User: The target is dynactin subunit 5 from Strongyloidoidea.

Target sequence: MTELPRIYYNKDDYFQTATGNRIAKNCNLMGSVNLILSGKVTVMDRCTLRGDLNMIRIGSFTVFRENCIIRPSYKLYQKGFMFYTVQIGSNVFIDENCIIMSVQMGAYVFVGKNCVIGRGVHIKECCQILPDTVIPENTAFPPFSVIGGNPAKIVGETPKNFQYMMIEMTQEFYEKFTAKSVGQL

Starting minibinder: DLKKLYKKAKRWLRKHGPKDSVAYKFVVGDDDDDDVDDEALAEFEKMYGFYFKNSLYGKEVLKKILKED

This is the structural model for those sequences.
């Protein structure tokens, strides 16, 4: 019988919202009124969310590991430019050091470490993005894609049960990401 | 050898795994047959490449399976 390890964080280093979101206090949260987190979202240390550019909507149980940047992409017009909203689905896991400039990311997506997701990118549900991947701007990927490389391409297909894996993994992360008071660490 | 790893994982999960986990449901399943068809092995390979390397539970299971060499 295997008991899963807990991931402890200092309670005083995180904001906790009424809907269970956990946001590291050392994040750069710009335009916080435009940051719409659906509940039980985890945003770890030193993330930057540019809600000052446009609205960022994040689904439930989604995890952002350390040092991620979420930046709305823009669209050029004759008289200037405007930013798109950002939509990121539920049960998404974004590993550390990622730059996310996509317009839309579906539910149940896993993003490996050190990825750059270019502006105007659309990623459907149940995709896995391999570590160190660079997705060129204005690229779209169908569901169940394994995406890798620089420039990124489809290199495989995720398993048929990927949705259930992502649900388990993100819920497990939320439950095992455990607050401790100062002195217990 | 992927086939050997699959059989080890199935045996370990049958003995020790929580029956409500993704690992148990999709590696062990309802089938008590030890035979491994090509389709099941292909899906396990996909699981191995992702789940056992990225899930907290999956990583712990893999450690246990590998120590039983």

Model: Every structure and binding outcome here comes from computation, with no experimental measurement behind it.

User: What does A42→E + K67→E do to the binder?

Model: Predicted binding is unchanged. Neither position, in helix 3 or the terminal loop, holds a steady target contact before or after, so the added negative charges have no partner. Binder L56 loses touch with target K176 at no apparent cost. The starting sequence remains the working design.

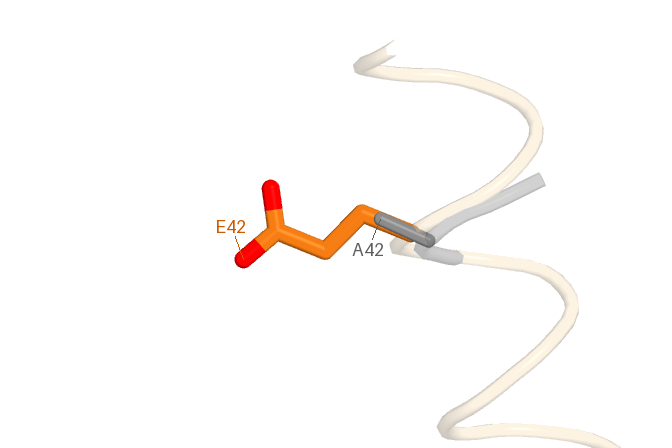
A42→E has no target residue near enough to draw; close-ups show old side chains in gray, new ones in orange and target residues in blue. Dashes in these pictures mark polar contacts in a single prediction; only those that persist from model to model count as bonds in the text.

User: What about K7→R?

Model: Predicted affinity stays about level. This helix 1 position keeps its positive charge, and neither side chain engages the target. The change is not kept.

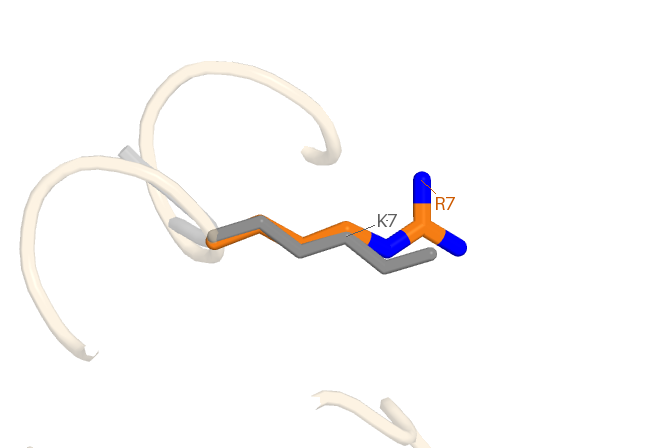
K7→R, with no target residue close enough to show.

User: And L56→F?

Model: The mutant is predicted to bind about as well as the working design. In helix 4, leucine lies against target E172 and K176. Phenylalanine keeps E172 and trades K176 for target I7 and F173, while binder S55 loses its hydrogen bond to E172. Gains and losses may cancel, and leucine stays.

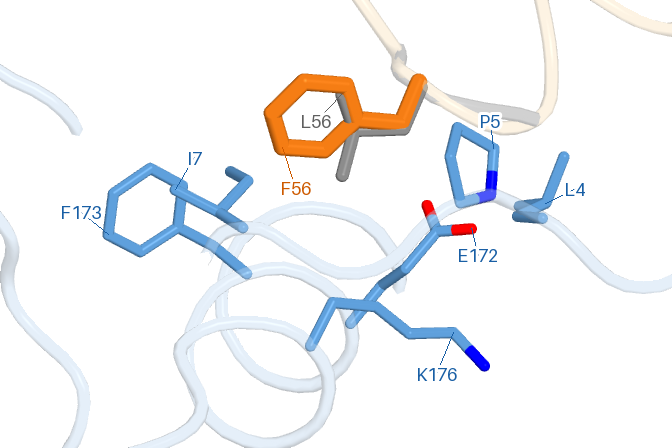
L56→F among target L4, I7, E172, F173 and K176.

User: How does V36→P + K64→G fare?

Model: Predicted affinity rises, and this becomes the working design. The contacts don't explain why: loop position 36 has no steady target partner either way, and glycine in helix 4 only removes the lysine's glancing touch on target T2. Proline might stiffen the loop, but the two effects can't be separated.

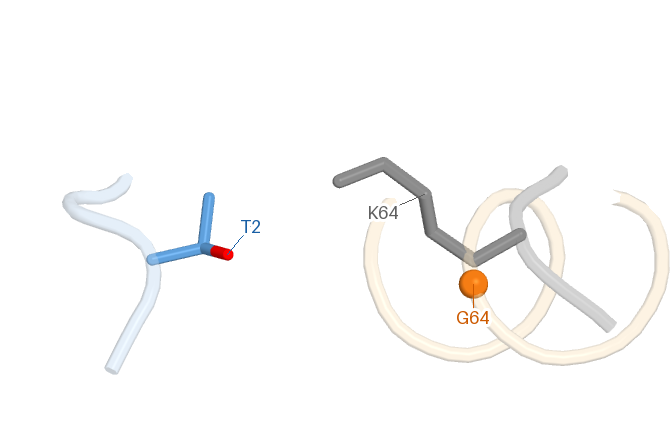
K64→G near target T2.

User: What happens with A23→S + F26→Y?

Model: Predicted binding is reduced, so both are dropped. These helix 2 changes each add a hydroxyl, yet S23 stays clear of the target and Y26 rests on target N161 just as phenylalanine does. With the contacts unaltered, the cause is unclear.

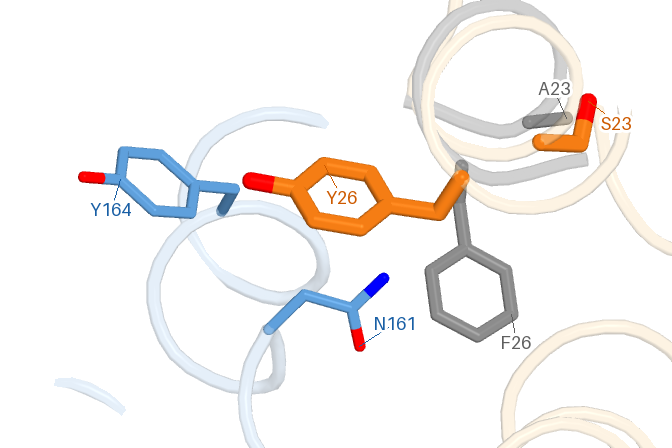
F26→Y and A23→S, with target N161 and Y164.

User: And F26→L + F50→I?

Model: Predicted affinity falls sharply. Binder F50, in helix 3, sits in a largely hydrophobic patch formed by target F110, Q128, F162, M165, M166 and M169. The smaller isoleucine picks up P159 but loses F110, M166 and M169. Binder L26 keeps target N161 and adds M165, while binder K46 swaps its salt bridge with target E157 for a backbone hydrogen bond. An underfilled patch is the likeliest cause, though neither change appears alone. Both phenylalanines stay.

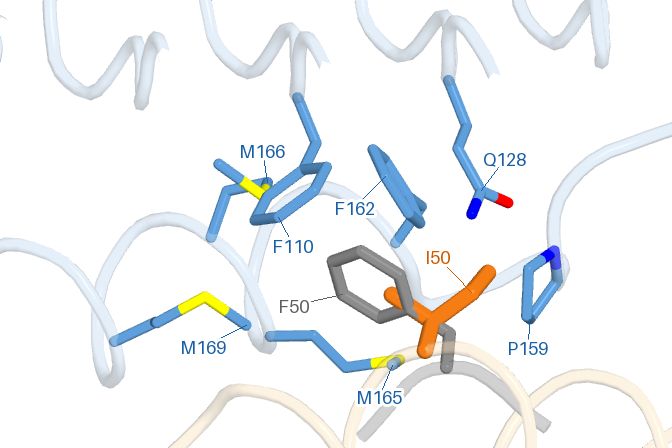
F50→I against target F110, Q128, P159, F162, M165, M166 and M169.

User: What does E43→A do?

Model: This mutant is predicted to bind worse. From helix 3, the glutamate lies against target K160 and hydrogen-bonds to its backbone. Alanine is too short and has no side-chain acceptor, so it does neither. The salt bridge between binder K46 and target E157 also goes, and a new contact between binder Y51 and target M169 doesn't compensate. E43 appears to anchor this edge and is retained.

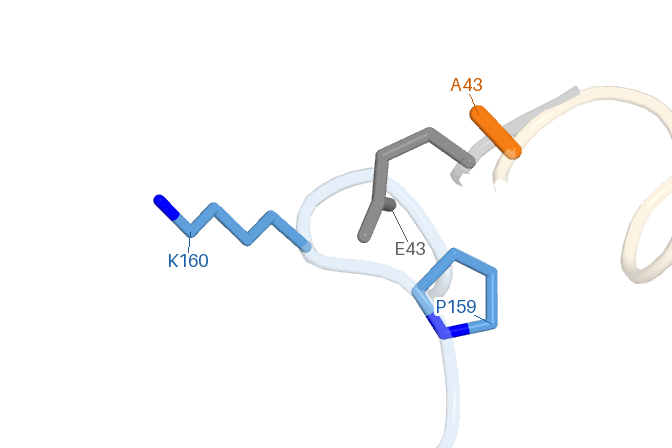
E43→A beside target P159 and K160.

User: What about P18→R?

Model: Predicted binding is improved. The loop proline rests on target M1, whereas arginine forms a salt bridge with target E172. A long, positive side chain suits that acidic residue, which probably accounts for the gain. R18 joins the working design.

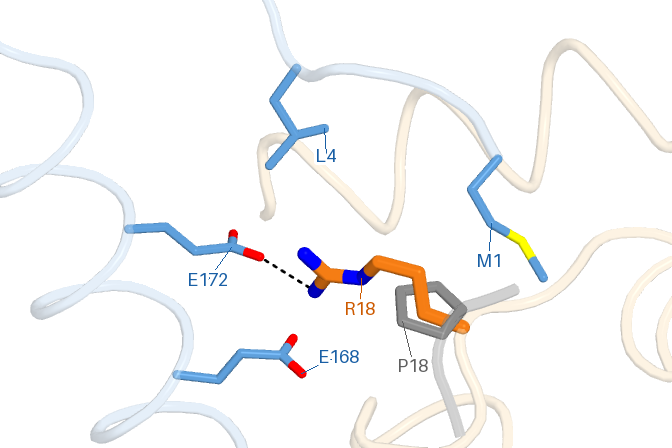
P18→R with target M1, L4, E168 and E172.

User: How about V22→Y + E39→K + F50→W + Y51→F?

Model: Predicted affinity falls steeply, and the mutant has no reliable placement on the target, so only the old contacts offer clues. Binder V22, in helix 2, nestles against target Y164, M165 and E168, and binder F50 fills the hydrophobic patch; larger residues may crowd both sites. Lysine at 39 replaces a salt bridge to target K160 with like charges. Phenylalanine at 51 lacks the hydroxyl for tyrosine's hydrogen bond to target E168. Any of these could contribute, and none is kept.

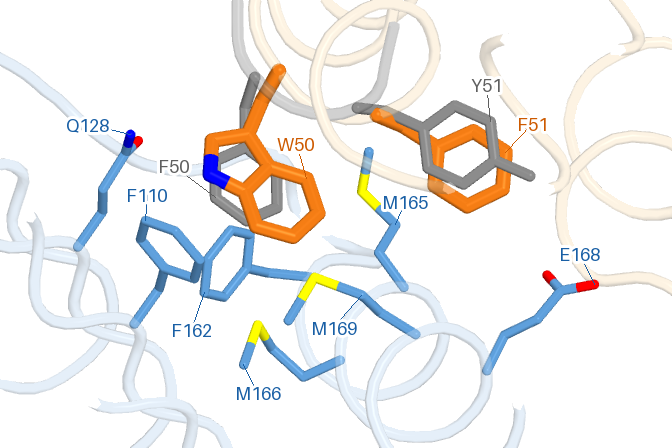
F50→W and Y51→F, with target F110, F162, M165, M166, E168 and M169.

User: And K7→R + Y48→R + L56→D + G64→A?

Model: The mutant is predicted to bind better, and all four changes enter the working design. Only position 56 has steady target contacts: leucine, by now lying against target L4 and K176, gives way to an aspartate that forms a salt bridge with K176. That pairing is a plausible source of the gain, but it isn't isolated. K7→R made no difference alone earlier, while R48 in helix 3 and helix-friendly A64 could act through the binder's own fold.

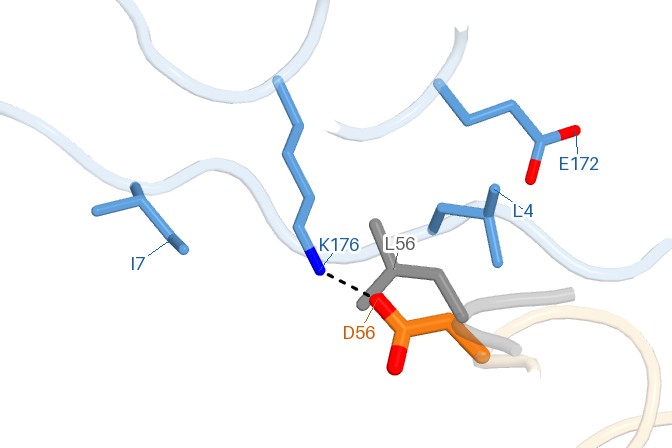
L56→D near target L4, I7, E172 and K176.

User: What does N54→E do?

Model: It leaves predicted binding essentially unchanged. At the end of helix 3, both side chains lean on target F110, and the new charge finds no salt bridge. Asparagine stays.

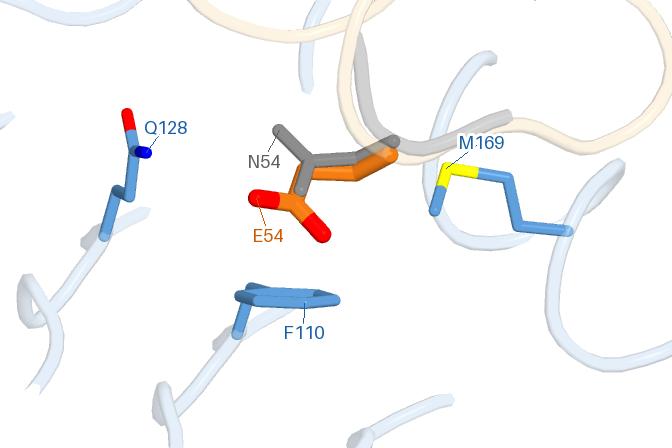
N54→E with target F110, Q128 and M169.

User: What about E43→A + Y51→L?

Model: Predicted binding is greatly reduced, and no dependable model of the complex emerges. Alanine again removes the side chain that holds target K160. Leucine replaces a helix 3 ring that lies on target M165 and E168, and it cannot make the hydrogen bond to E168. E43→A alone cost less in an earlier design, which suggests that losing Y51 adds to the damage. Both changes are discarded.

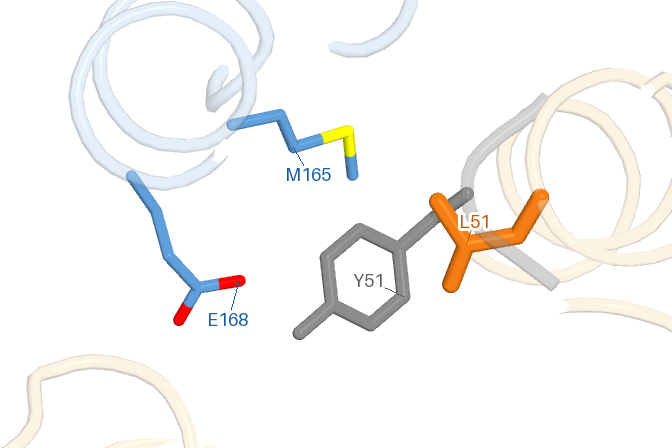
Y51→L with target M165 and E168, the mutant overlaid on the earlier design's pose.

User: And E39→A + E60→Q?

Model: Predicted affinity holds roughly steady. Alanine in helix 3 gives up the salt bridge to target K160, while glutamine in helix 4 hydrogen-bonds to target T2, which glutamate simply touches. Binder F26 also loses target Y164. Either the salt bridge matters little or the new bond offsets it. The working design stays as it is.

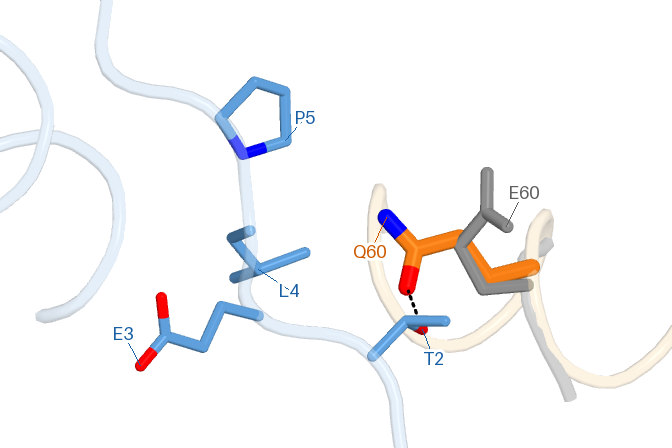
E60→Q beside target T2, E3, L4 and P5.

User: How does A40→K + E60→L fare?

Model: Predicted affinity rises, and both are carried forward. Position 40, in helix 3, has no steady target contact either way. Leucine at 60 keeps target T2 and adds L4, a hydrophobic partner that suits it better than it would glutamate or glutamine. This may drive the gain, although K40 could contribute. The improvement comes even though binder F26 loses target N161 and Y164.

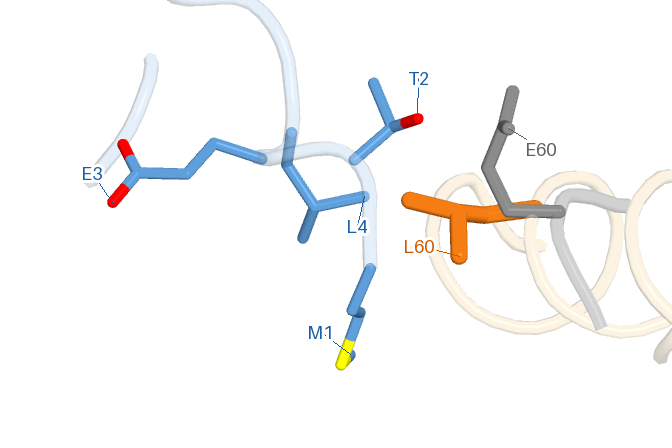
E60→L with target M1, T2, E3 and L4.

User: What happens with W12→F + Y51→D?

Model: This mutant is predicted to bind far worse. Aspartate loses the tyrosine's packing on target M165 and E168 and its hydrogen bond to E168, and only grazes target Q128. A short acid is probably a poor match for a methionine and a glutamate. Other contacts shift too: binder S55 leaves target M169, and binder L60 leaves target T2. In helix 1, W12 has no steady target contact and F12 just brushes target M1, but an effect on the fold is possible. Neither change is kept.

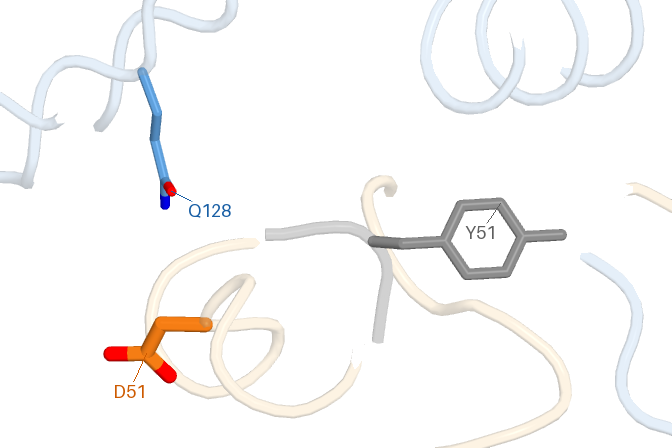
Y51→D with target Q128, the old binder overlaid on the new pose.

User: Which design comes out best overall?

Model: The working design reached with A40→K + E60→L, which is predicted to bind far better than the start, with a confidently modelled interface. It carries K7→R + P18→R + V36→P + A40→K + Y48→R + L56→D + E60→L + K64→A.

Final sequence: DLKKLYRKAKRWLRKHGRKDSVAYKFVVGDDDDDDPDDEKLAEFEKMRGFYFKNSDYGKLVLKAILKED

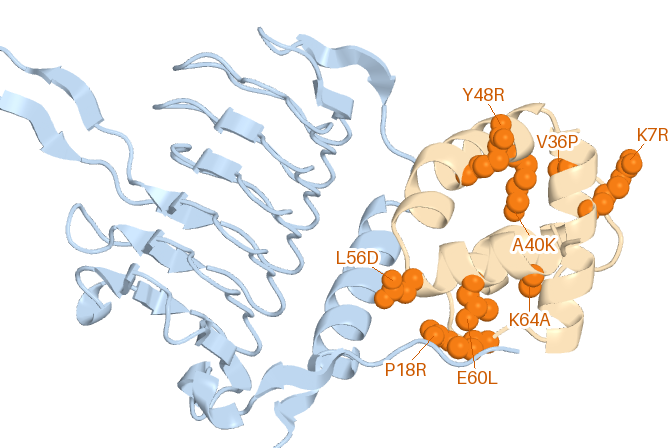
The whole final complex, with the target pale blue, the binder pale orange and side chains that differ from the start as orange spheres.

User: What does this target want from a binder?

Model: The predictions favor a hydrophobic center on the target helix around M165. Binder F50 fills the patch between target F110, F162 and the methionines, Y51 combines ring packing with a hydrogen bond to target E168, and compact V22 fits beside target Y164. Every mutant that alters these positions is predicted to bind far worse, though each also carries other changes.

Around that center, they favor matched polar partners: binder E43 for the backbone of target K160, R18 for target E172, K46 for target E157 and D56 for target K176. The first two have the clearest support, from single changes. Leucine at binder position 60 appears to suit target L4, while position 54 accepts either asparagine or glutamate.

The predictions argue against shortening E43 to alanine and, less directly, against resizing F50, removing the ring or hydroxyl of Y51, enlarging V22 or facing target K160 with another positive charge.